# Minibinder variants against an Azospirillum polyketide cyclase

The target was a polyketide cyclase from Azospirillum.

Target sequence: MPLVTSTTLLPVPARRVWPLVRWDGAVGDWYPGAVSMTVDGTQKGALRRLRLYDGSPVVHRLEHVSRIENAYTYAVIDGPYPVADLLAQIRLGDDGDGRAALHWTATFHPLHDPEAEAERFVRDLYDAGMARLRGLLHP

Starting binder: HKMTRRELEELERALEAELRALQGDLAAVEASPSAHSLPGEDREAALRFMITYLKIKLRRTRRALR

Computed backbone of the complex, before any changes:
């Protein structure tokens, strides 16, 4: 089962980042391709619905919220992606110098050959999201 | 609302043209003196995602035309 991890160090404290990346945060402002977003709850099973610039839907279902870390796990249950069973985690920490460390990881099943194409898609998606977040956050 | 064959052919051509333009943009960024800077790497990441996304959409469009 492929695993993709994207990690970045942001030049601001974690408290500045969490409002953008938490489950019901302003995820639509940085999620690649998104032009709008709605969230219908904050408990396991809640849905986060994104609309991409071309009208395509992306739907996340909340699977787990950590009680001890700034972290949550969600499934991607609809989207124009070359993967099935995409399970993702957002985890936000601190590097000890007042800078946020953001981790975005996923496991998934590729829908088509070659499997590397699906891994590249997920990596490109997450790297673009990290890049957009960096553009929104200034010291 | 399903697209007609003509509409799919127009979409295919538009996607091909947009993809060529983005690939040219990525090549230009990669050739830039600032390619290895953080802003340059962020721009590359954005372009790579758009290219990958359009390739998937183009594949689906072509599949629908068969």
């Amino acid at each position: 089962m492929p695993l993709v991890t994207s990690t970045t160090l942001l030049p601001v404290p974690a408290r500045r980042v969490w409002p953008l990346v938490r489950w019901d945060g302003a995820v639509g402002d940085w999620y690649p391709g998104a032009v709008s977003m709605t969230v219908d709850g904050t408990q396991k099973g809640a849905l986060r619905r994104l609309r991409l610039y071309d009208g395509s839907p992306v739907v996340h279902r909340l699977e787990h919220v950590s009680r001890i870390e700034n972290a949550y796990t969600y499934a991607v249950i609809d989207g124009p992606y070359p993967v099935a069973d995409l399970l993702a985690q957002i985890r936000l920490g601190d590097d000890g110098d007042g800078r946020a460390a953001l981790h975005w990881t996923a496991t998934f099943h590729p829908l088509h050959d070659p499997e590397a194409e699906a891994e590249r898609f997920v990596r490109d998606l997450y790297d673009a999201g990290m890049a957009r977040l960096r553009g929104l956050l200034h010291p | 609302h399903k697209m007609t064959r003509r509409e799919l052919e127009e979409l295919e051509r538009a996607l091909e043209a947009e993809l060529r333009a983005l690939q040219g943009d990525l090549a230009a960024v990669e050739a830039s003196p600032s390619a290895h800077s953080l802003p340059g790497e962020d721009r590359e990441a954005a372009l790579r995602f758009m290219i990958t996304y359009l390739k998937i959409k183009l594949r689906r469009t072509r599949r629908a035309l068969r």

The structures and binding effects described here, however plausible, were all computed rather than measured.

## Trial 1: R48Y/Y53L

R48Y/Y53L ranked worse than the starting binder, which served as the reference. Binder Tyr53, on helix 2, had packed against target Leu52, Tyr53, Asp54 and Pro80 and hydrogen-bonded to Asp54 and Ser56, while binder Arg48 only grazed target Asp124. A leucine side chain cannot form those hydrogen bonds, a plausible cost, although the variant's placement was too uncertain to reveal new contacts.

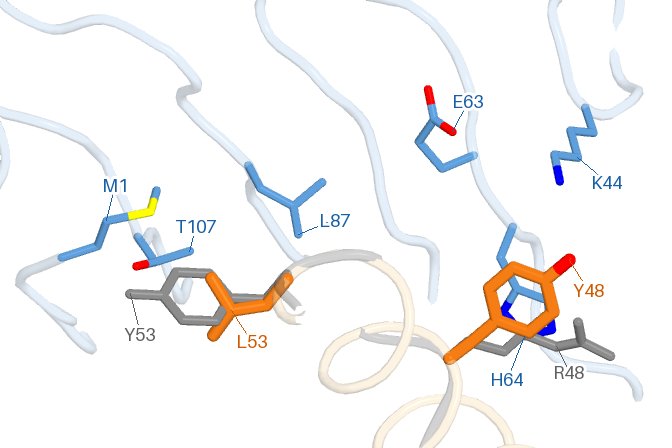
R48Y/Y53L with the reference overlaid on the new pose, showing old side chains in gray, new ones in orange, and target residues including Glu63, His64 and Leu87 in blue. Here and below, any dashes link polar atoms that lie close in one sampled model; a bond that most other predictions lack is treated as absent in the text.

## Trial 2: F49I/R59T

F49I/R59T was predicted to impair binding severely. Binder Phe49 had nestled among target Pro32 and the helical residues Phe121, Asp124, Leu125 and Ala128, and binder Arg59 had formed a salt bridge with target Glu117. No reliable pose emerged, but isoleucine may have filled the ring's space poorly, and threonine offered no charge.

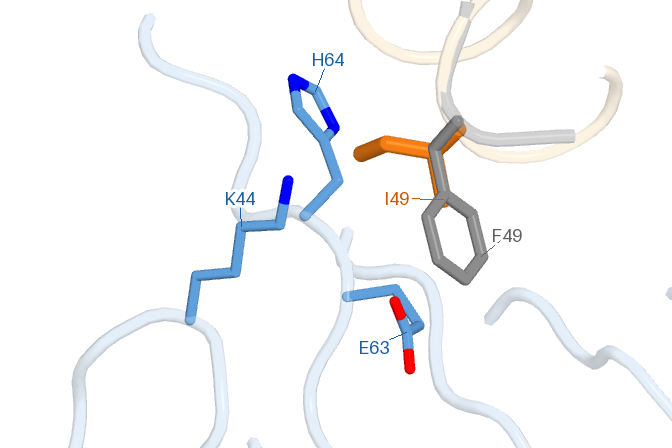
F49I with target Lys44, Glu63 and His64.

## Trial 3: T52Y/Y53F

A large predicted loss followed T52Y/Y53F. Binder Thr52 had touched target Phe121 and hydrogen-bonded to Asp124. Tyrosine might have crowded that spot, while phenylalanine at binder position 53 lacked the hydrogen-bonding hydroxyl. The modelled complex was too doubtful to confirm either idea.

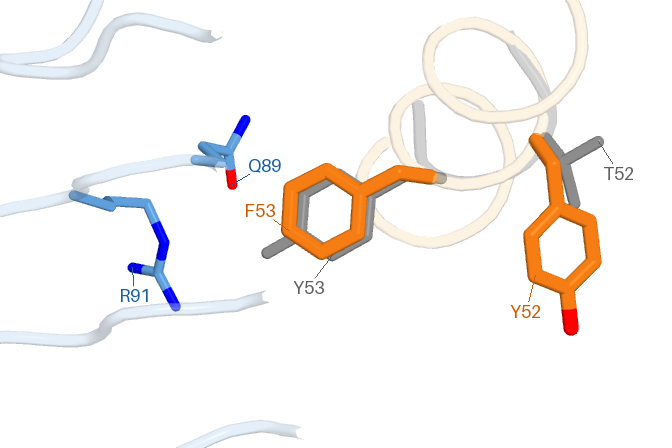
T52Y/Y53F with target Gln89 and Arg91.

## Trial 4: M50Y/R60Y

M50Y/R60Y ranked far worse than the reference. Binder Met50 had rested on target Tyr53, and binder Arg60 had lain against target Pro80 while hydrogen-bonding to the backbone of Tyr81. Neither new ring could be placed with confidence. Losing arginine's long reach may have mattered, but the trial did not separate the mutations.

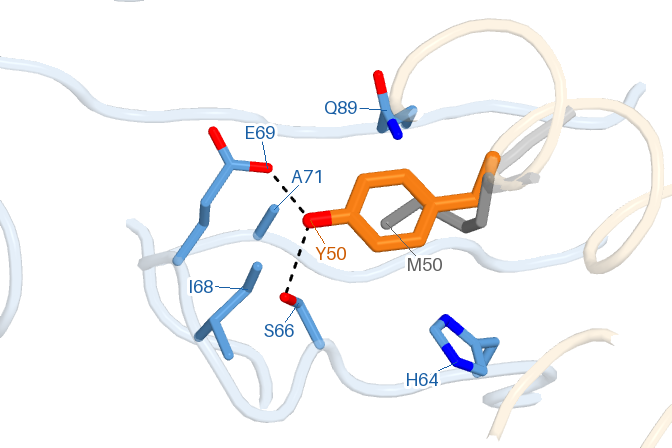
M50Y with target His64, Ile68 and Glu69.

## Trial 5: F49V/R59H

For F49V/R59H, the predicted loss was large. Valine offered much less surface than binder Phe49 had presented around target Phe121, and histidine, shorter than arginine and mostly neutral, seemed a poor partner for target Glu117. Without a dependable pose, both explanations remained inferences.

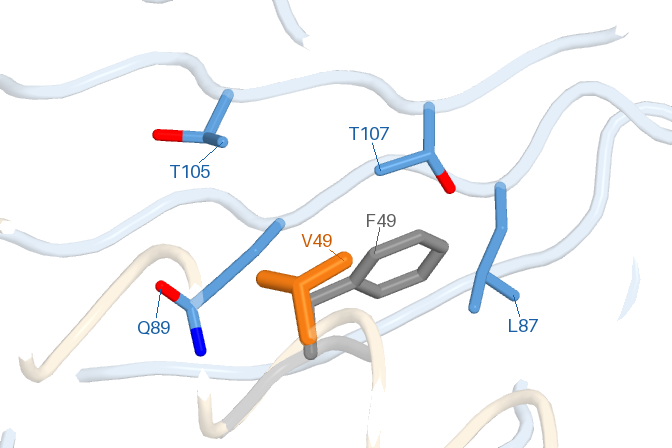
F49V with target Leu87, Gln89, Thr105 and Thr107.

## Trial 6: A46I/T52K

A46I/T52K was predicted to impair binding greatly. Binder Ala46 had just brushed target Ala128, and binder Thr52 had met target Phe121 and Asp124. Both replacements added bulk facing that target helix and may have prevented a close approach, though their contacts were unresolved.

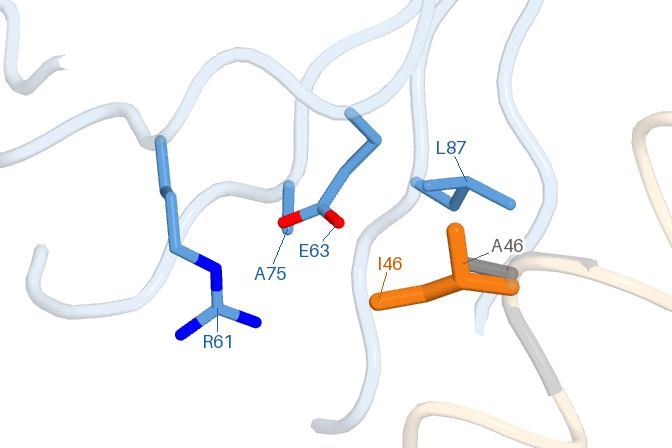
A46I with target Arg61, Glu63, Ala75 and Leu87.

## Trial 7: L38S/Y53I

The L38S/Y53I variant ranked far worse. Serine shortened a side chain that had leaned on target Arg134, and isoleucine removed the ring and hydroxyl that had engaged the region around target Asp54. Either could have contributed, and the binder had no well-defined position.

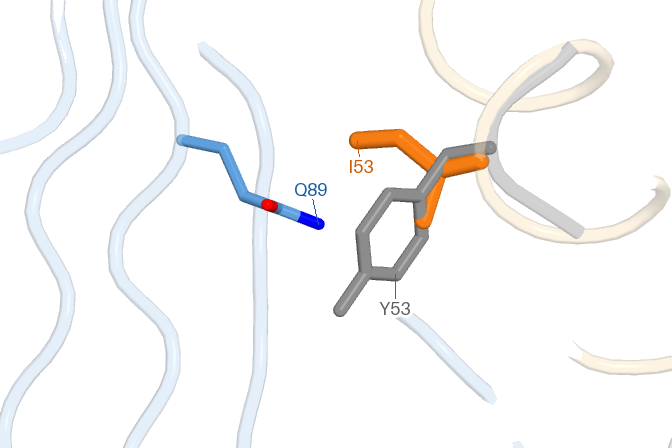
Y53I with target Gln89.

## Trial 8: R48G/R59K

R48G/R59K brought a large predicted loss. Binder Arg48 had made little contact, but glycine may have destabilized helix 2. Lysine kept the charge of binder Arg59, yet perhaps lacked the reach or geometry to pair with target Glu117. The new interface could not be established.

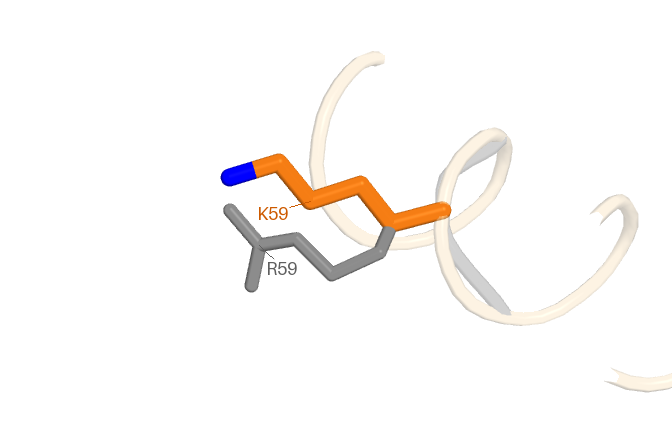
The binder's R59K mutation in close-up.

## Trial 9: K55R/R60K

K55R/R60K was predicted to impair binding sharply. Binder Lys55 had no persistent target contact, whereas binder Arg60 had engaged target Pro80 and Tyr81. Both mutations preserved charge, suggesting that side-chain shape or hydrogen-bond geometry mattered, though the pose was uncertain.

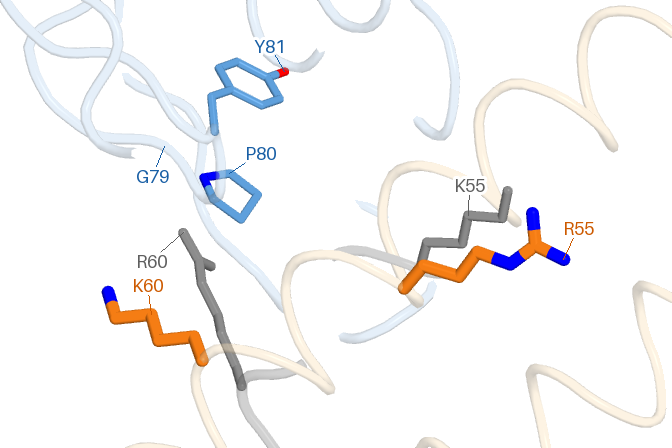
K55R/R60K with target Gly79, Pro80 and Tyr81.

## Trial 10: F49I/R60T

With F49I/R60T, the binder ranked far worse. It gave up both the ring beside target Phe121 and the arginine that had reached the backbone of target Tyr81. The shorter, branched replacements probably could not span those distances, but no trustworthy pose showed where they sat.

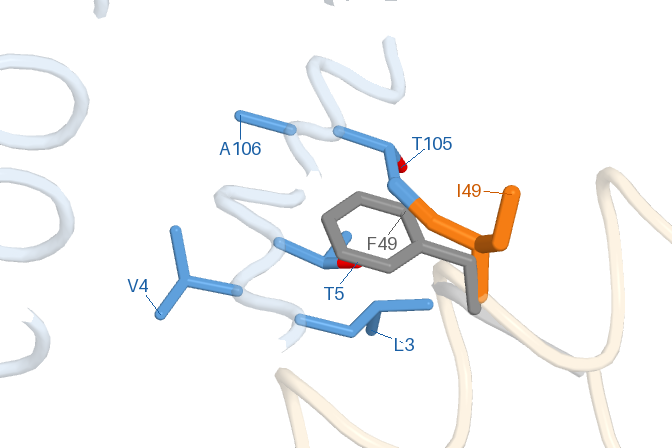
F49I with target Leu3, Val4, Thr5 and Thr105.

## Trial 11: D42W/R48H

A steep predicted loss accompanied D42W/R48H. Binder Asp42 had touched target Ala131 and formed a salt bridge with Arg134, which bulky, neutral tryptophan could not reproduce. Histidine at the binder's peripheral position 48 may also have contributed, and the variant's contacts remained unclear.

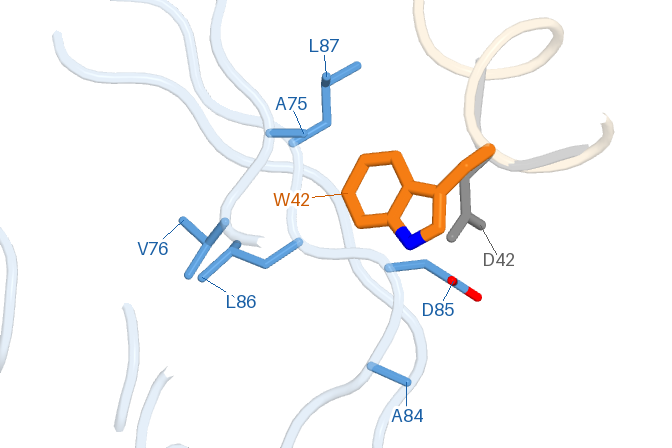
D42W with target Ala75, Val76, Asp85 and Leu87.

## Trial 12: M50Y/R66Q

M50Y/R66Q was predicted to improve binding greatly and became the reference. Binder Tyr50 kept methionine's contact with target Tyr53 and also reached Gly33, while binder position 66, in the terminal loop, had no lasting contact before or after. Elsewhere, binder Asp42 left target Ala131 and Arg134 for a salt bridge with Arg132, and binder Ala45 shifted from target Asp127 to Ala128.

A broad ring spanning two target loops plausibly helped, although R66Q could not be discounted. The result also suggested that the loss in trial 4 came from R60Y or its pairing with M50Y.

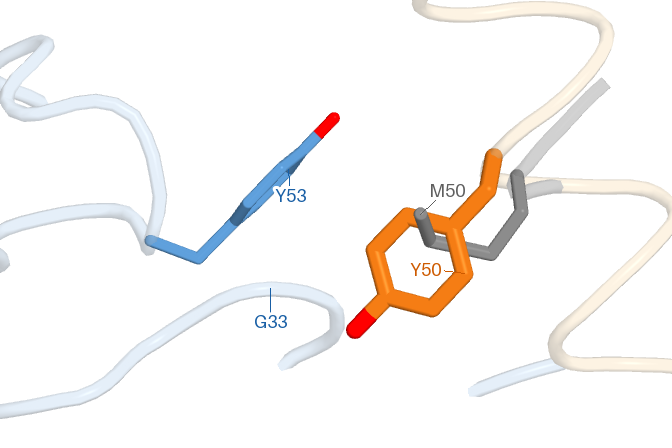
M50Y with target Gly33 and Tyr53.

## Trial 13: L38I/R59V

L38I/R59V ranked far worse than the new reference. Binder Leu38 had only skimmed target Arg134, while binder Arg59 still paired with target Glu117. Removing that salt bridge seemed the likelier cause, though neither replacement could be located reliably against the target.

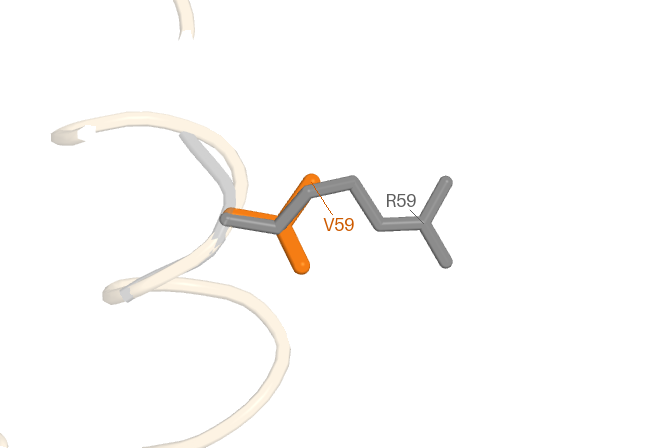
The binder's R59V mutation in close-up.

## Trial 14: D42Q/Y53M

D42Q/Y53M produced a large predicted loss. Glutamine removed the charge that had paired with target Arg132. Methionine lacked the hydroxyl that had bonded to target Asp54 and Ser56, and the ring whose neighbours included target Pro80 and Phe121. Either change might have been costly, and the resulting arrangement was poorly defined.

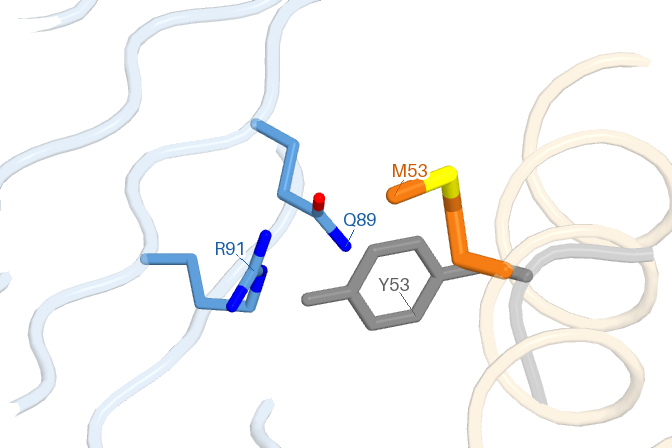
Y53M with target Gln89 and Arg91.

## Trial 15: E44K/L54T

E44K/L54T ranked better, and both mutations joined the reference. Binder position 44 had no steady target partner with either side chain, and binder Thr54, like the leucine before it, only grazed target Tyr53. These contacts did not explain the predicted gain.

The effect may have been indirect: binder Lys57 gained a hydrogen bond to target Tyr53, and binder Asp42 returned from target Arg132 to Ala131 and Arg134. Binder Ala45, meanwhile, lost contact with target Ala128.

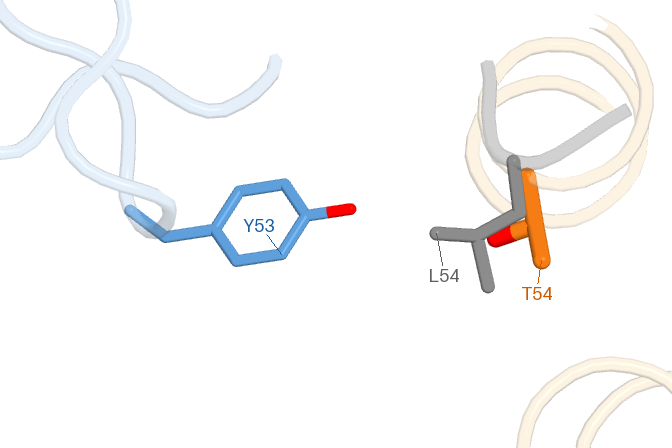
L54T with target Tyr53.

## Trial 16: F49Y/I56Y

F49Y/I56Y was predicted to improve binding and was carried forward. Binder Tyr49 retained phenylalanine's packing against target Pro32, Phe121, Asp124, Leu125 and Ala128. Binder Tyr56 kept isoleucine's contacts with target Pro82 and Phe121 and extended to Pro80 and Tyr81. Aromatic rings pack well against prolines, so wider coverage of this loop was a reasonable explanation, though neither mutation was tested alone.

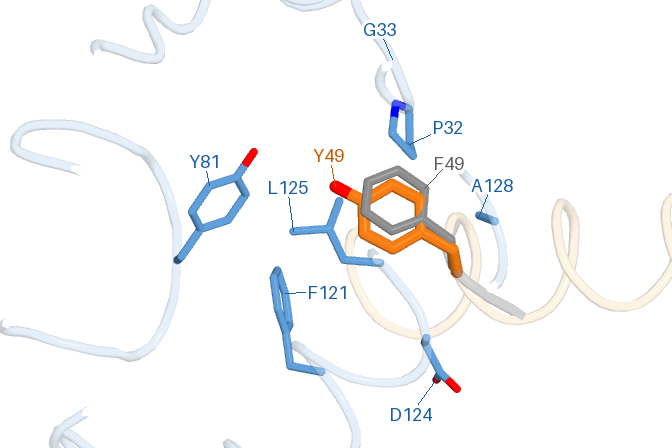
F49Y with target Pro32, Phe121, Asp124, Leu125 and Ala128.

## The design with E44K/F49Y/M50Y/L54T/I56Y/R66Q

The best design combined the mutations of trials 12, 15 and 16 and ranked far better than the start.

Final binder: HKMTRRELEELERALEAELRALQGDLAAVEASPSAHSLPGEDRKAALRYYITYTKYKLRRTRRALQ

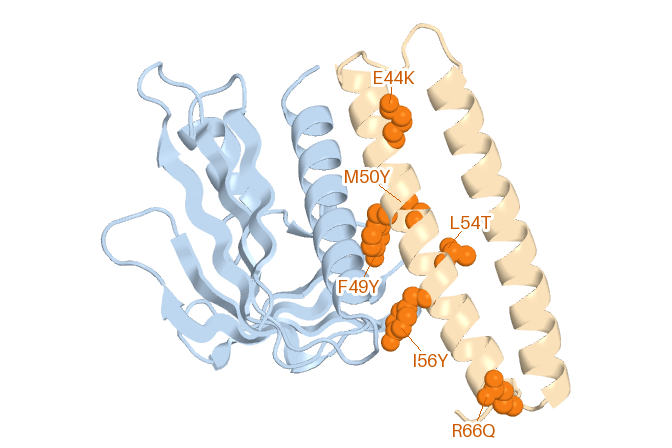
The whole final complex, with the target in pale blue, the binder in pale orange and side chains that differ from the start as orange spheres.

## What the predictions favored

The predictions favored an aromatic face on binder helix 2. It carried tyrosine or phenylalanine at position 49 against target Pro32 and the Phe121 helix, tyrosine at 50 against target Gly33 and Tyr53, and tyrosine at 56 along target Pro80 to Pro82. Binder Tyr53 combined ring packing with a hydrogen bond to target Asp54.

Around these rings, the preferred side chains matched the target's polar groups. Binder Asp42, Lys57 and Arg59 formed salt bridges with target Arg134, Asp54 and Glu117, respectively, and the binder's small Thr52 hydrogen-bonded to target Asp124. Every variant replacing binder Arg60 ranked far worse, which argued for keeping it, although it was not among the final design's contacts.

The predictions disfavored binders with branched aliphatic residues at 49, larger residues at 52, or any tested replacement of Asp42, Arg48, Tyr53 or Arg59, even a conservative one. Because the mutations came in pairs, these warnings were firmest where different pairs agreed, as at binder positions 49, 53, 59 and 60.